# Mutating a minibinder against an ABM domain-containing protein

The target is an ABM domain-containing protein from Alphaproteobacteria.

Target sequence: MIRVTGEFRLPAESLGAATEPMARVIAASRVEPGCLGYAYAQDVLEPGLFRVMESWTDRAALDAHFTRPHMKRWQEERAALGLTGRTVSAHVVGASEVL

Starting minibinder: GLSKKDAREIYEEVAKDLEEYMKNPEDVEIAKEKFEELIENIDESISSNEFQEKVYEIFADIFFKDEDDADKAYPILSSLKDFVKEIEKENQ

Modelled complex:
Amino acid sequence: MIRVTGEFRLPAESLGAATEPMARVIAASRVEPGCLGYAYAQDVLEPGLFRVMESWTDRAALDAHFTRPHMKRWQEERAALGLTGRTVSAHVVGASEVL
Amino acid sequence: GLSKKDAREIYEEVAKDLEEYMKNPEDVEIAKEKFEELIENIDESISSNEFQEKVYEIFADIFFKDEDDADKAYPILSSLKDFVKEIEKENQ
């Protein structure tokens, strides 16, 4: 399983306009083959800081994700919204355990 | 896995959603034909992952070149994913 974690920032003036584009890329990503989870979450202590959390069955599913039309659309939308500071990392992880 | 009967139940709900939400009836008919072909090719059963992957491919080929069509298709695929989960739960 591949776990993706990361972050990005949006300017305060872009937060309202960014909601629908973020909802669209999240919804589109969640139905991709091999997507086990996909979320952006705003940090409660830092307005405009978003935490990225994704899970994929394997690396091939993650690689295909970057080529999807909805990802190309999101890349253009987030640039227009002034997104900065994007860093994401992929982690090879074992089976999940309910705590 | 999913039986042919299970796949037909999922198809009935997806077809209703396609007719209600998608704007081009020719594209809807093509999607329904491809989906029916997928069901007919099920021998005894198909894994839920393979079934969902094949349905995603049908939708991607037909609806994902137009952004408005794609936006309307994603909720339908999400509902299909949820319905597959319910059927698998009932089959266990």

Every structure and binding outcome here is computed, and none has been measured.

1. For Glu67Lys with Tyr74Phe, both in the binder's fourth helix, the model expects binding to fall sharply. Glu67 forms a salt bridge with the target's Arg73, whereas the lysine pairs with the target's Glu20, and the binder's Asp71 loses its bridge to Arg73 too. Tyr74 rests on the target's Ala28, and the phenylalanine also reaches Ala27 and Val31. Losing the charge pairing at Arg73 is a plausible cause, though the two mutations can't be separated here. The starting design remains the best so far.

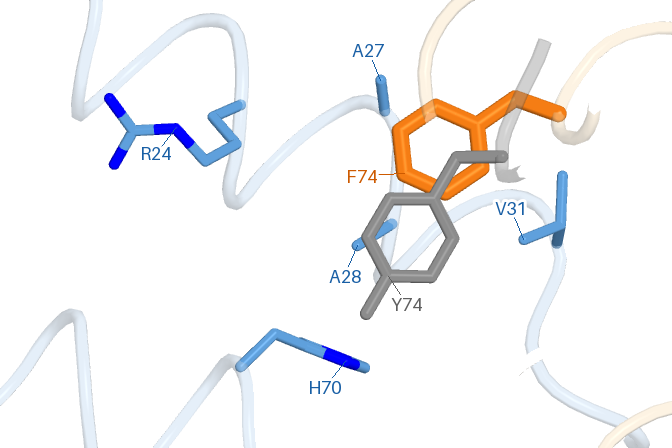
Tyr74Phe near the target's Ala27, Ala28 and Val31, with the old side chain in gray, the new one in orange and target residues in blue. Here and below, any dashes link polar atoms that lie close in one sampled model; the text goes by what most predictions agree on, which may be fewer bonds.

2. Basically, Lys81Arg pushes predicted binding nowhere. Lys81, in the binder's fourth helix, hydrogen bonds to the backbone of the target's Arg30 and Cys35. Arginine keeps those bonds, adds one to the backbone of Glu32 and leans on Val31. Both side chains offer a positive tip to backbone oxygens, which may be all this spot needs. The lysine stays.

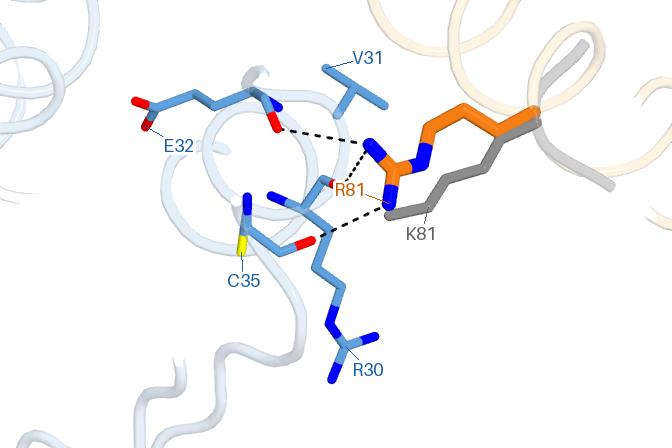
Lys81Arg beside the target's Arg30, Val31, Glu32 and Cys35.

3. Swapping in Tyr74Leu is predicted to leave the binder a weaker binder of the target. Leucine still touches the target's Ala28, as tyrosine does. A small alanine on a helix leaves room for a broad partner, and a flat ring probably covers it better than a shorter, branched side chain. Tyr74 is retained.

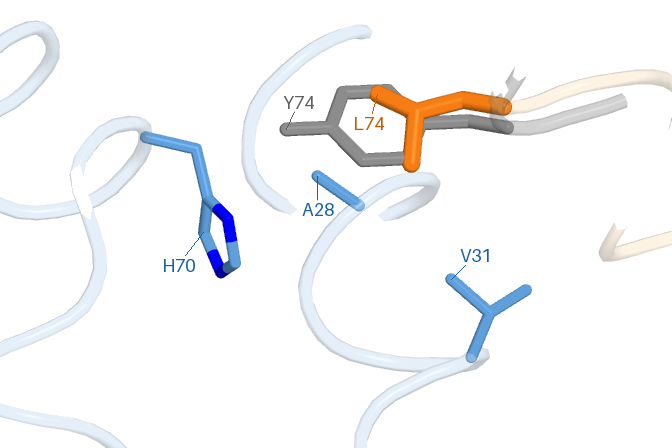
Tyr74Leu with the target's Ala28, Val31 and His70.

4. With Leu77Phe, this binder is expected to grip the target far worse. Both side chains sit against the target's Val31 from the fourth helix, and in the mutant the binder's Tyr74 touches that valine as well. No contact disappears, so the likeliest reading is that the ring is too bulky for a space that leucine fits. The mutation is dropped.

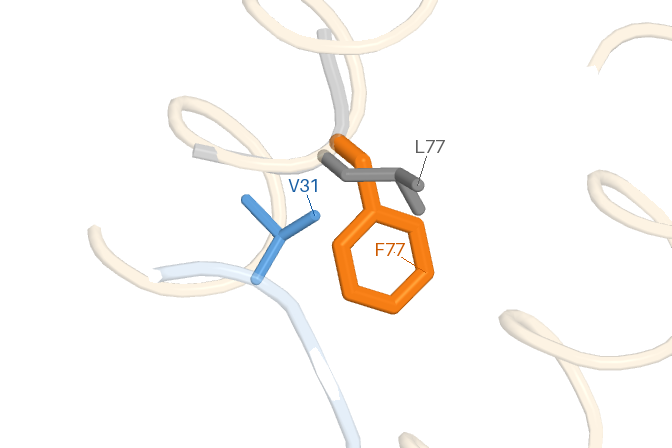
Leu77Phe next to the target's Val31.

5. For Glu53Lys, the model expects binding to rise. This position in the binder's third helix lies against the target's Pro33, and either residue can lay its carbon chain along the proline ring. The unchanged contact doesn't explain the gain. A positive charge may be more comfortable near the target's Glu32, although no salt bridge appears. This becomes the best design so far, and Lys53 is carried forward.

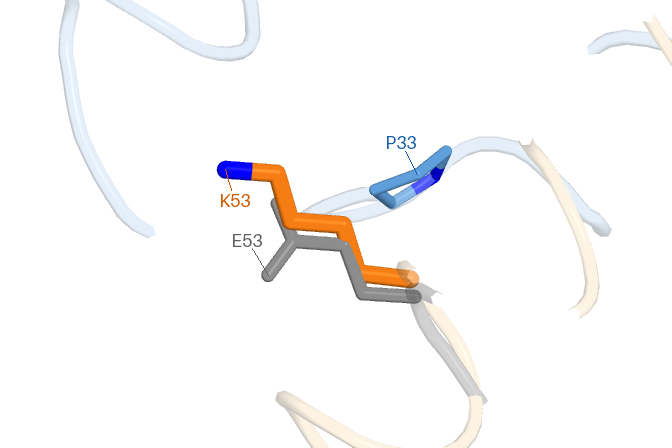
Glu53Lys beside the target's Pro33.

6. Basically, Glu67Gln pushes predicted binding a long way downward. Glutamine is about the size of glutamate and still lies against the target's Arg73, but the salt bridge becomes a hydrogen bond from a neutral side chain. With shape so nearly preserved, the negative charge looks like the thing that matters, which also fits the lysine in mutant 1. Glu67 stays.

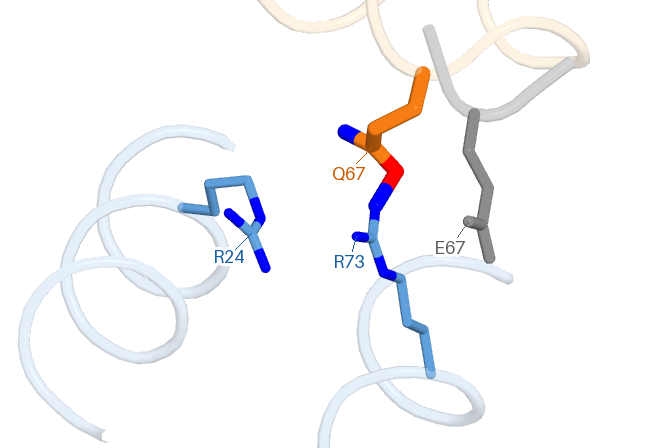
Glu67Gln with the target's Arg24 and Arg73.

7. Swapping in Lys81Arg, this time alongside Lys53, should leave the binder about as good a binder of the target, according to the model. Arginine again adds the target's Glu32 backbone and Val31 to the lysine's bonds with Arg30 and Cys35. A longer list of contacts need not mean a better design, and the mutation is not adopted.

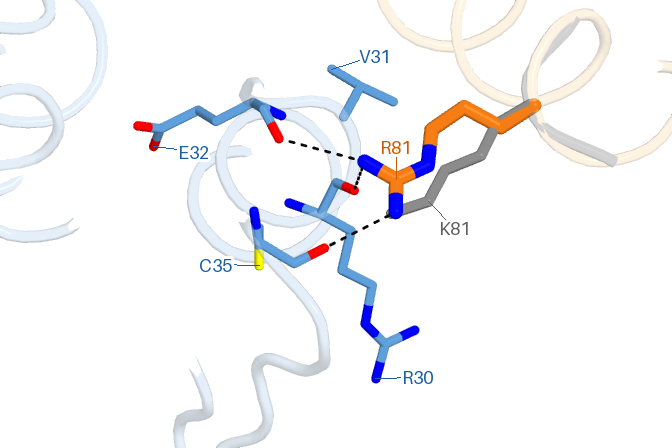
Lys81Arg near the target's Arg30, Val31, Glu32 and Cys35.

8. With Asp71Glu and Tyr74Leu, this binder is predicted to grip the target much worse. In the fourth helix, Asp71 bridges to the target's Arg73, while the longer glutamate pairs with Arg24 instead. Leu74 keeps the contact with the target's Ala28. The leucine was already costly alone, and drawing an acid away from Arg73 may add to that, but Asp71Glu is never tested by itself. Neither is kept.

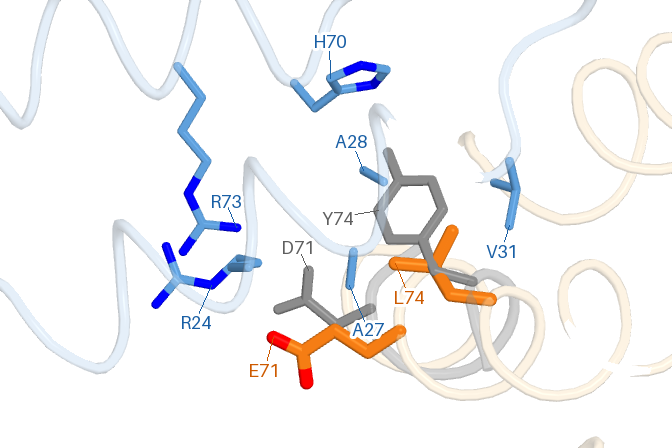
Asp71Glu and Tyr74Leu with the target's Arg24, Ala28 and Arg73 among the surrounding residues.

9. For Gln52Tyr with Glu57Asp, both in the third helix, the model expects binding to rise. Gln52 has no lasting contact with the target, but tyrosine settles against the target's Val31 and Pro33 and hydrogen bonds to the Val31 backbone. The binder's Lys81 also gains a bond to the target's Glu32 backbone. Position 57 makes no stable contact before or after. A ring with a polar tip suits this mix of nonpolar side chains and exposed backbone, though the gain belongs to the pair. Both mutations enter the new best design so far.

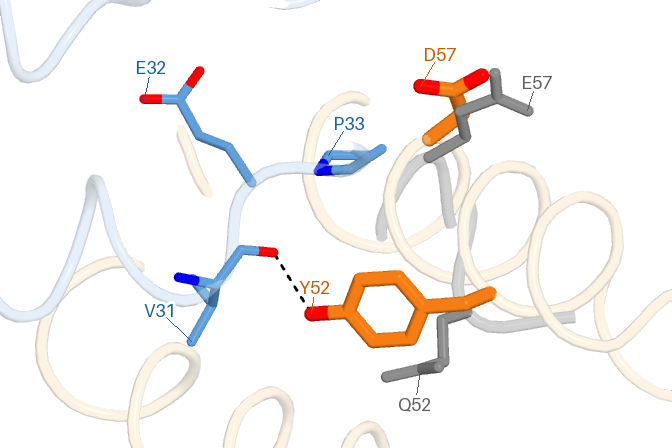
Gln52Tyr and Glu57Asp, shown with the target's Val31, Glu32 and Pro33.

10. Basically, Tyr56Phe with Glu67Ser pushes predicted binding steeply downward. In the third helix, phenylalanine keeps the tyrosine's contacts with the target's Val31, Glu32, Pro33 and Arg68. Serine, short and uncharged, only grazes the target's Arg73, and the salt bridge is gone. That matches the other replacements of Glu67, but the missing hydroxyl at position 56 could contribute too. Both are discarded.

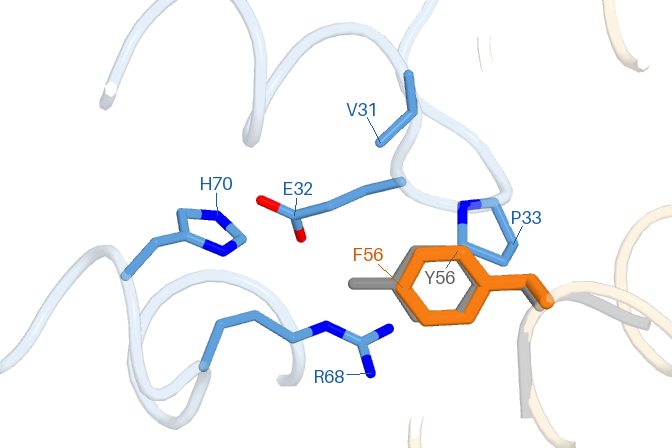
Tyr56Phe among the target's Val31, Glu32, Pro33, Arg68 and His70.

11. Swapping in Arg8Lys and Phe64Leu is expected to leave the binder's hold on the target about as strong as before. Position 8, in the first helix, stays positive and has no regular target contact. Phe64, in the third helix, has none either, and leucine merely brushes the target's Pro69. With so little changing at the interface, a level result makes sense. The best design so far is unchanged.

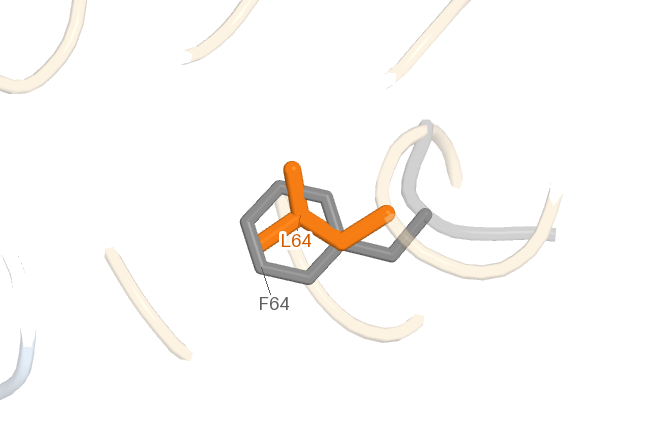
Phe64Leu, with no target residue near enough to be drawn.

12. With Ala70Leu, the model has this binder gripping the target worse. Neither residue makes a lasting target contact from this spot in the fourth helix, but the neighbors change. The binder's Glu67 stops lying against the target's Arg73, and its Tyr74 picks up the target's Ala27 and Val31. The extra bulk seems to disturb how the helix sits, so alanine remains.

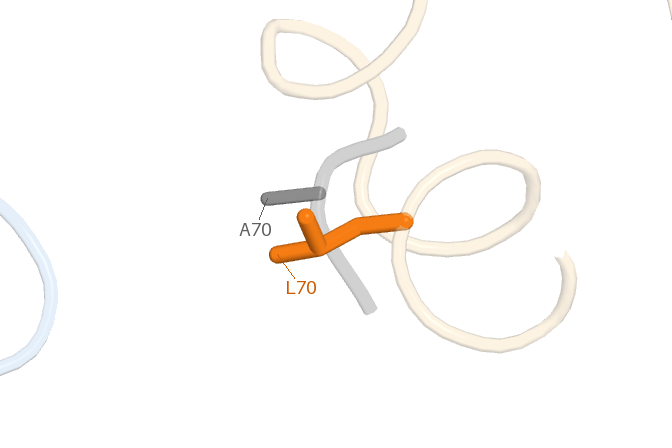
Ala70Leu, with no target residue within drawing range.

13. For Tyr56Phe alone, the model expects binding to fall. The ring meets the same target residues, Val31, Glu32, Pro33 and Arg68, so the contacts don't account for the loss. The only chemical difference is the hydroxyl, which may suit the charged surroundings better than a bare ring edge. It does hydrogen bond to the target's His70 in mutant 1, but not consistently in the best design so far. Tyr56 is kept.

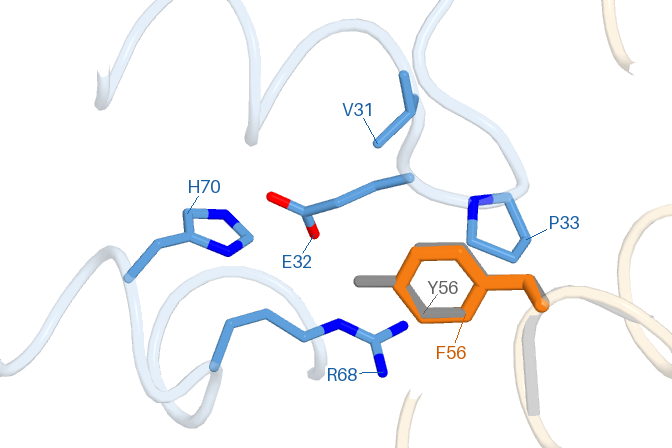
Tyr56Phe against the target's Val31, Glu32, Pro33 and Arg68, with His70 also shown.

14. Basically, Tyr74Ser pushes predicted binding far downward. Where tyrosine sits firmly on the target's Ala28, serine only skims Ala27, Ala28 and Val31. A small polar residue presumably leaves this nonpolar patch poorly covered. Together with the milder loss for leucine, this suggests that position 74 needs a large side chain, and the tyrosine stays.

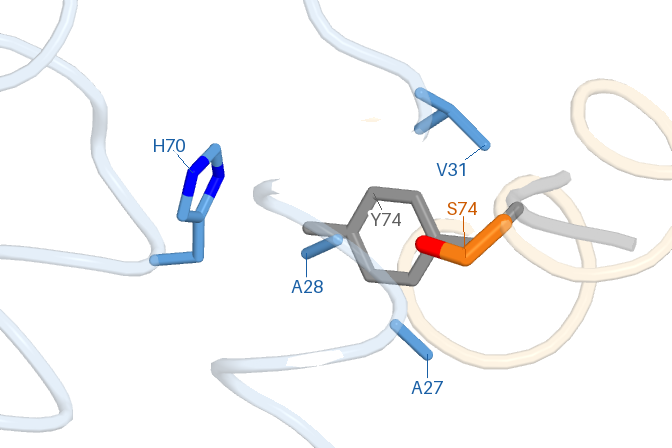
Tyr74Ser near the target's Ala27, Ala28, Val31 and His70.

15. Swapping in Tyr56Phe and Ala60Glu is predicted to leave the binder a much weaker binder of the target. Phe56 keeps the usual ring contacts. One turn along the third helix, Ala60 has no settled target contact, while glutamate forms a salt bridge with the target's Arg68. That bridge doesn't rescue the design, which fares worse than Tyr56Phe alone. Perhaps the charged side chain costs more in crowding or lost water than it earns. Neither mutation is taken up.

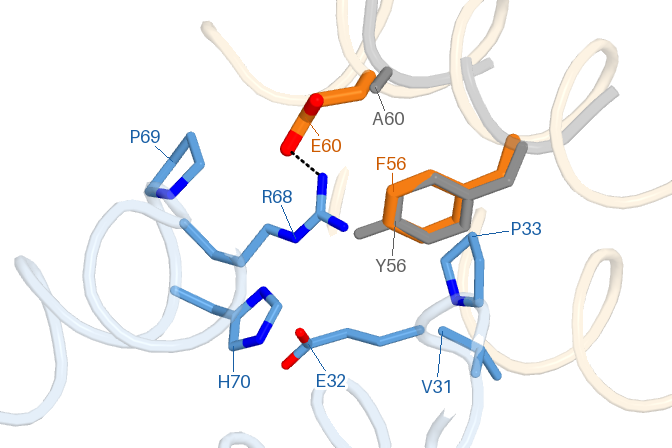
Tyr56Phe and Ala60Glu with the target's Pro33, Arg68, Pro69 and His70 among the nearby residues.

16. With Lys54Arg, this binder is expected to grip the target about the same. Position 54 follows Lys53 in the third helix, but neither lysine nor arginine engages the target from there. Trading one long positive side chain for another apparently changes little, and Lys54 is left in place.

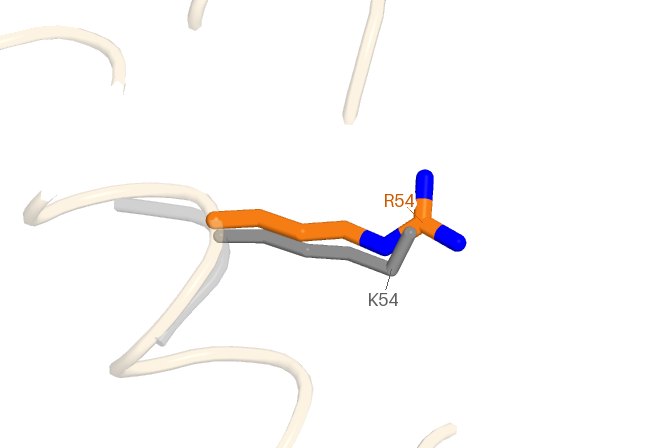
Lys54Arg, with no target residue close enough to appear.

17. For Asp17Gln with Tyr56Phe, the model expects binding to fall. Position 17, in the first helix, makes no persistent target contact in either form. Phe56 again touches the target's Val31, Glu32, Pro33 and Arg68. The drop resembles that of Tyr56Phe alone, so the lost hydroxyl is probably enough to explain it. Both mutations are set aside.

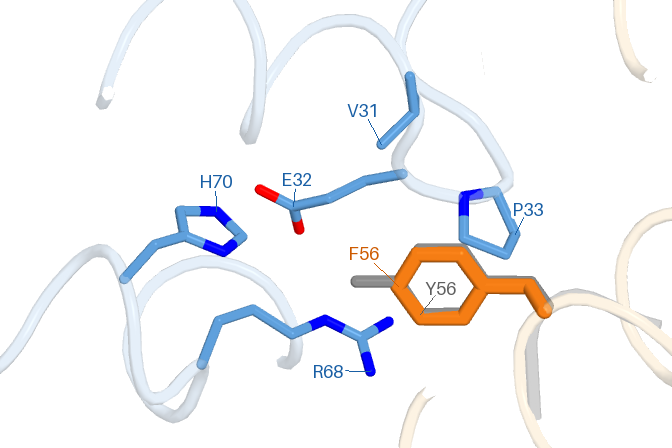
Tyr56Phe with the target's Val31, Glu32, Pro33, Arg68 and His70.

18. Basically, Ser78Ala leaves predicted binding where it is. Both small side chains make only glancing contact with the target's Val31 from the fourth helix. Unlike the hydroxyl of Tyr56, the serine's seems to contribute little. The best design so far keeps Ser78.

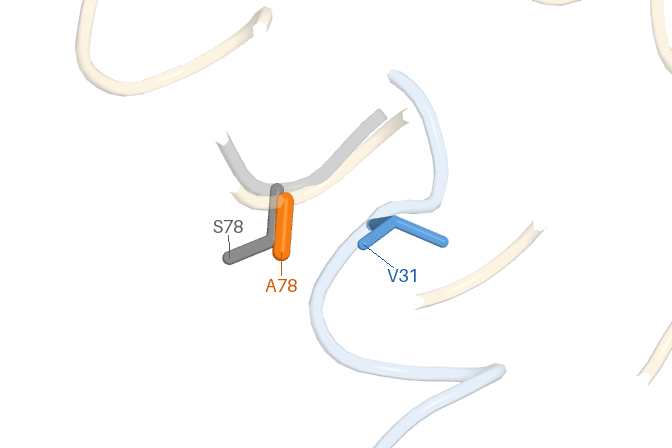
Ser78Ala near the target's Val31.

19. Swapping in Tyr56Phe and Lys81Arg will, the model predicts, leave the binder a far weaker binder of the target. Phe56 preserves the ring contacts. Lys81 now bonds to the backbone of the target's Arg30, Glu32 and Cys35, and here arginine misses Glu32. Arginine was neutral earlier, yet this pair does worse than Tyr56Phe alone. The bulkier tip may fit less well with Tyr52 present or the Tyr56 hydroxyl absent. Neither mutation is kept.

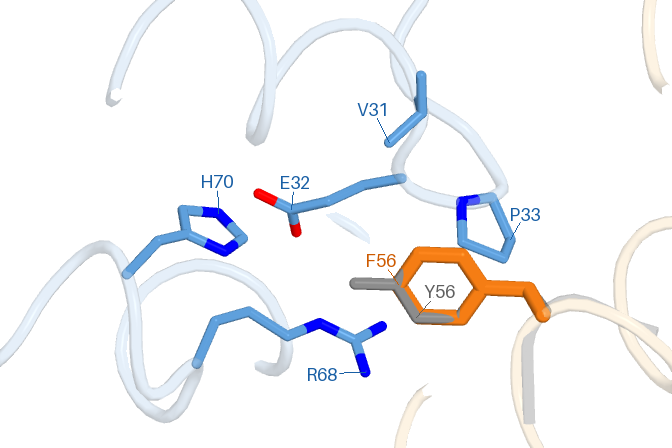
Tyr56Phe shown alongside the target's Val31, Glu32, Pro33, Arg68 and His70.

The best design overall is mutant 9, which carries Gln52Tyr, Glu53Lys and Glu57Asp. It is predicted to bind far better than the starting design, and the model is confident in its interface.

Final sequence: GLSKKDAREIYEEVAKDLEEYMKNPEDVEIAKEKFEELIENIDESISSNEFYKKVYDIFADIFFKDEDDADKAYPILSSLKDFVKEIEKENQ

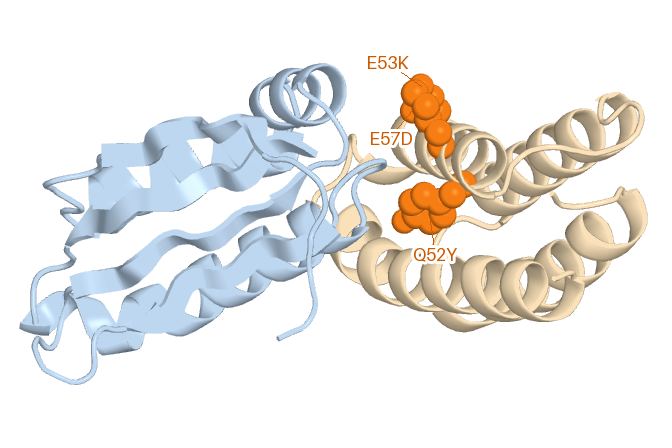
The whole final complex, with the target in pale blue, the binder in pale orange and the side chains that differ from the start as orange spheres.

The predictions favor a binder that surrounds the target's Val31 and the loop running through Pro33. On the binder's third helix, that means tyrosine at 56 with its hydroxyl intact, and lysine over glutamate at 53. Tyrosine at 52 adds packing and a backbone hydrogen bond, although it was only tested together with Asp57.

On the fourth helix, the predictions favor an acid at 67 to pair with the target's Arg73, a large ring at 74 over Ala28, and leucine at 77 against Val31. Lysine at 81 supplies hydrogen bonds to the target's backbone, and arginine offers no advantage. The binder's Asp71, which ends up against the target's Arg24, is best left alone on this limited evidence.

The changes to avoid, by these predictions, are removing the charge at 67, shrinking 74, stripping the hydroxyl from 56 and adding bulk at 70 or 77. An extra salt bridge or a few more contacts are no guarantee of better predicted binding.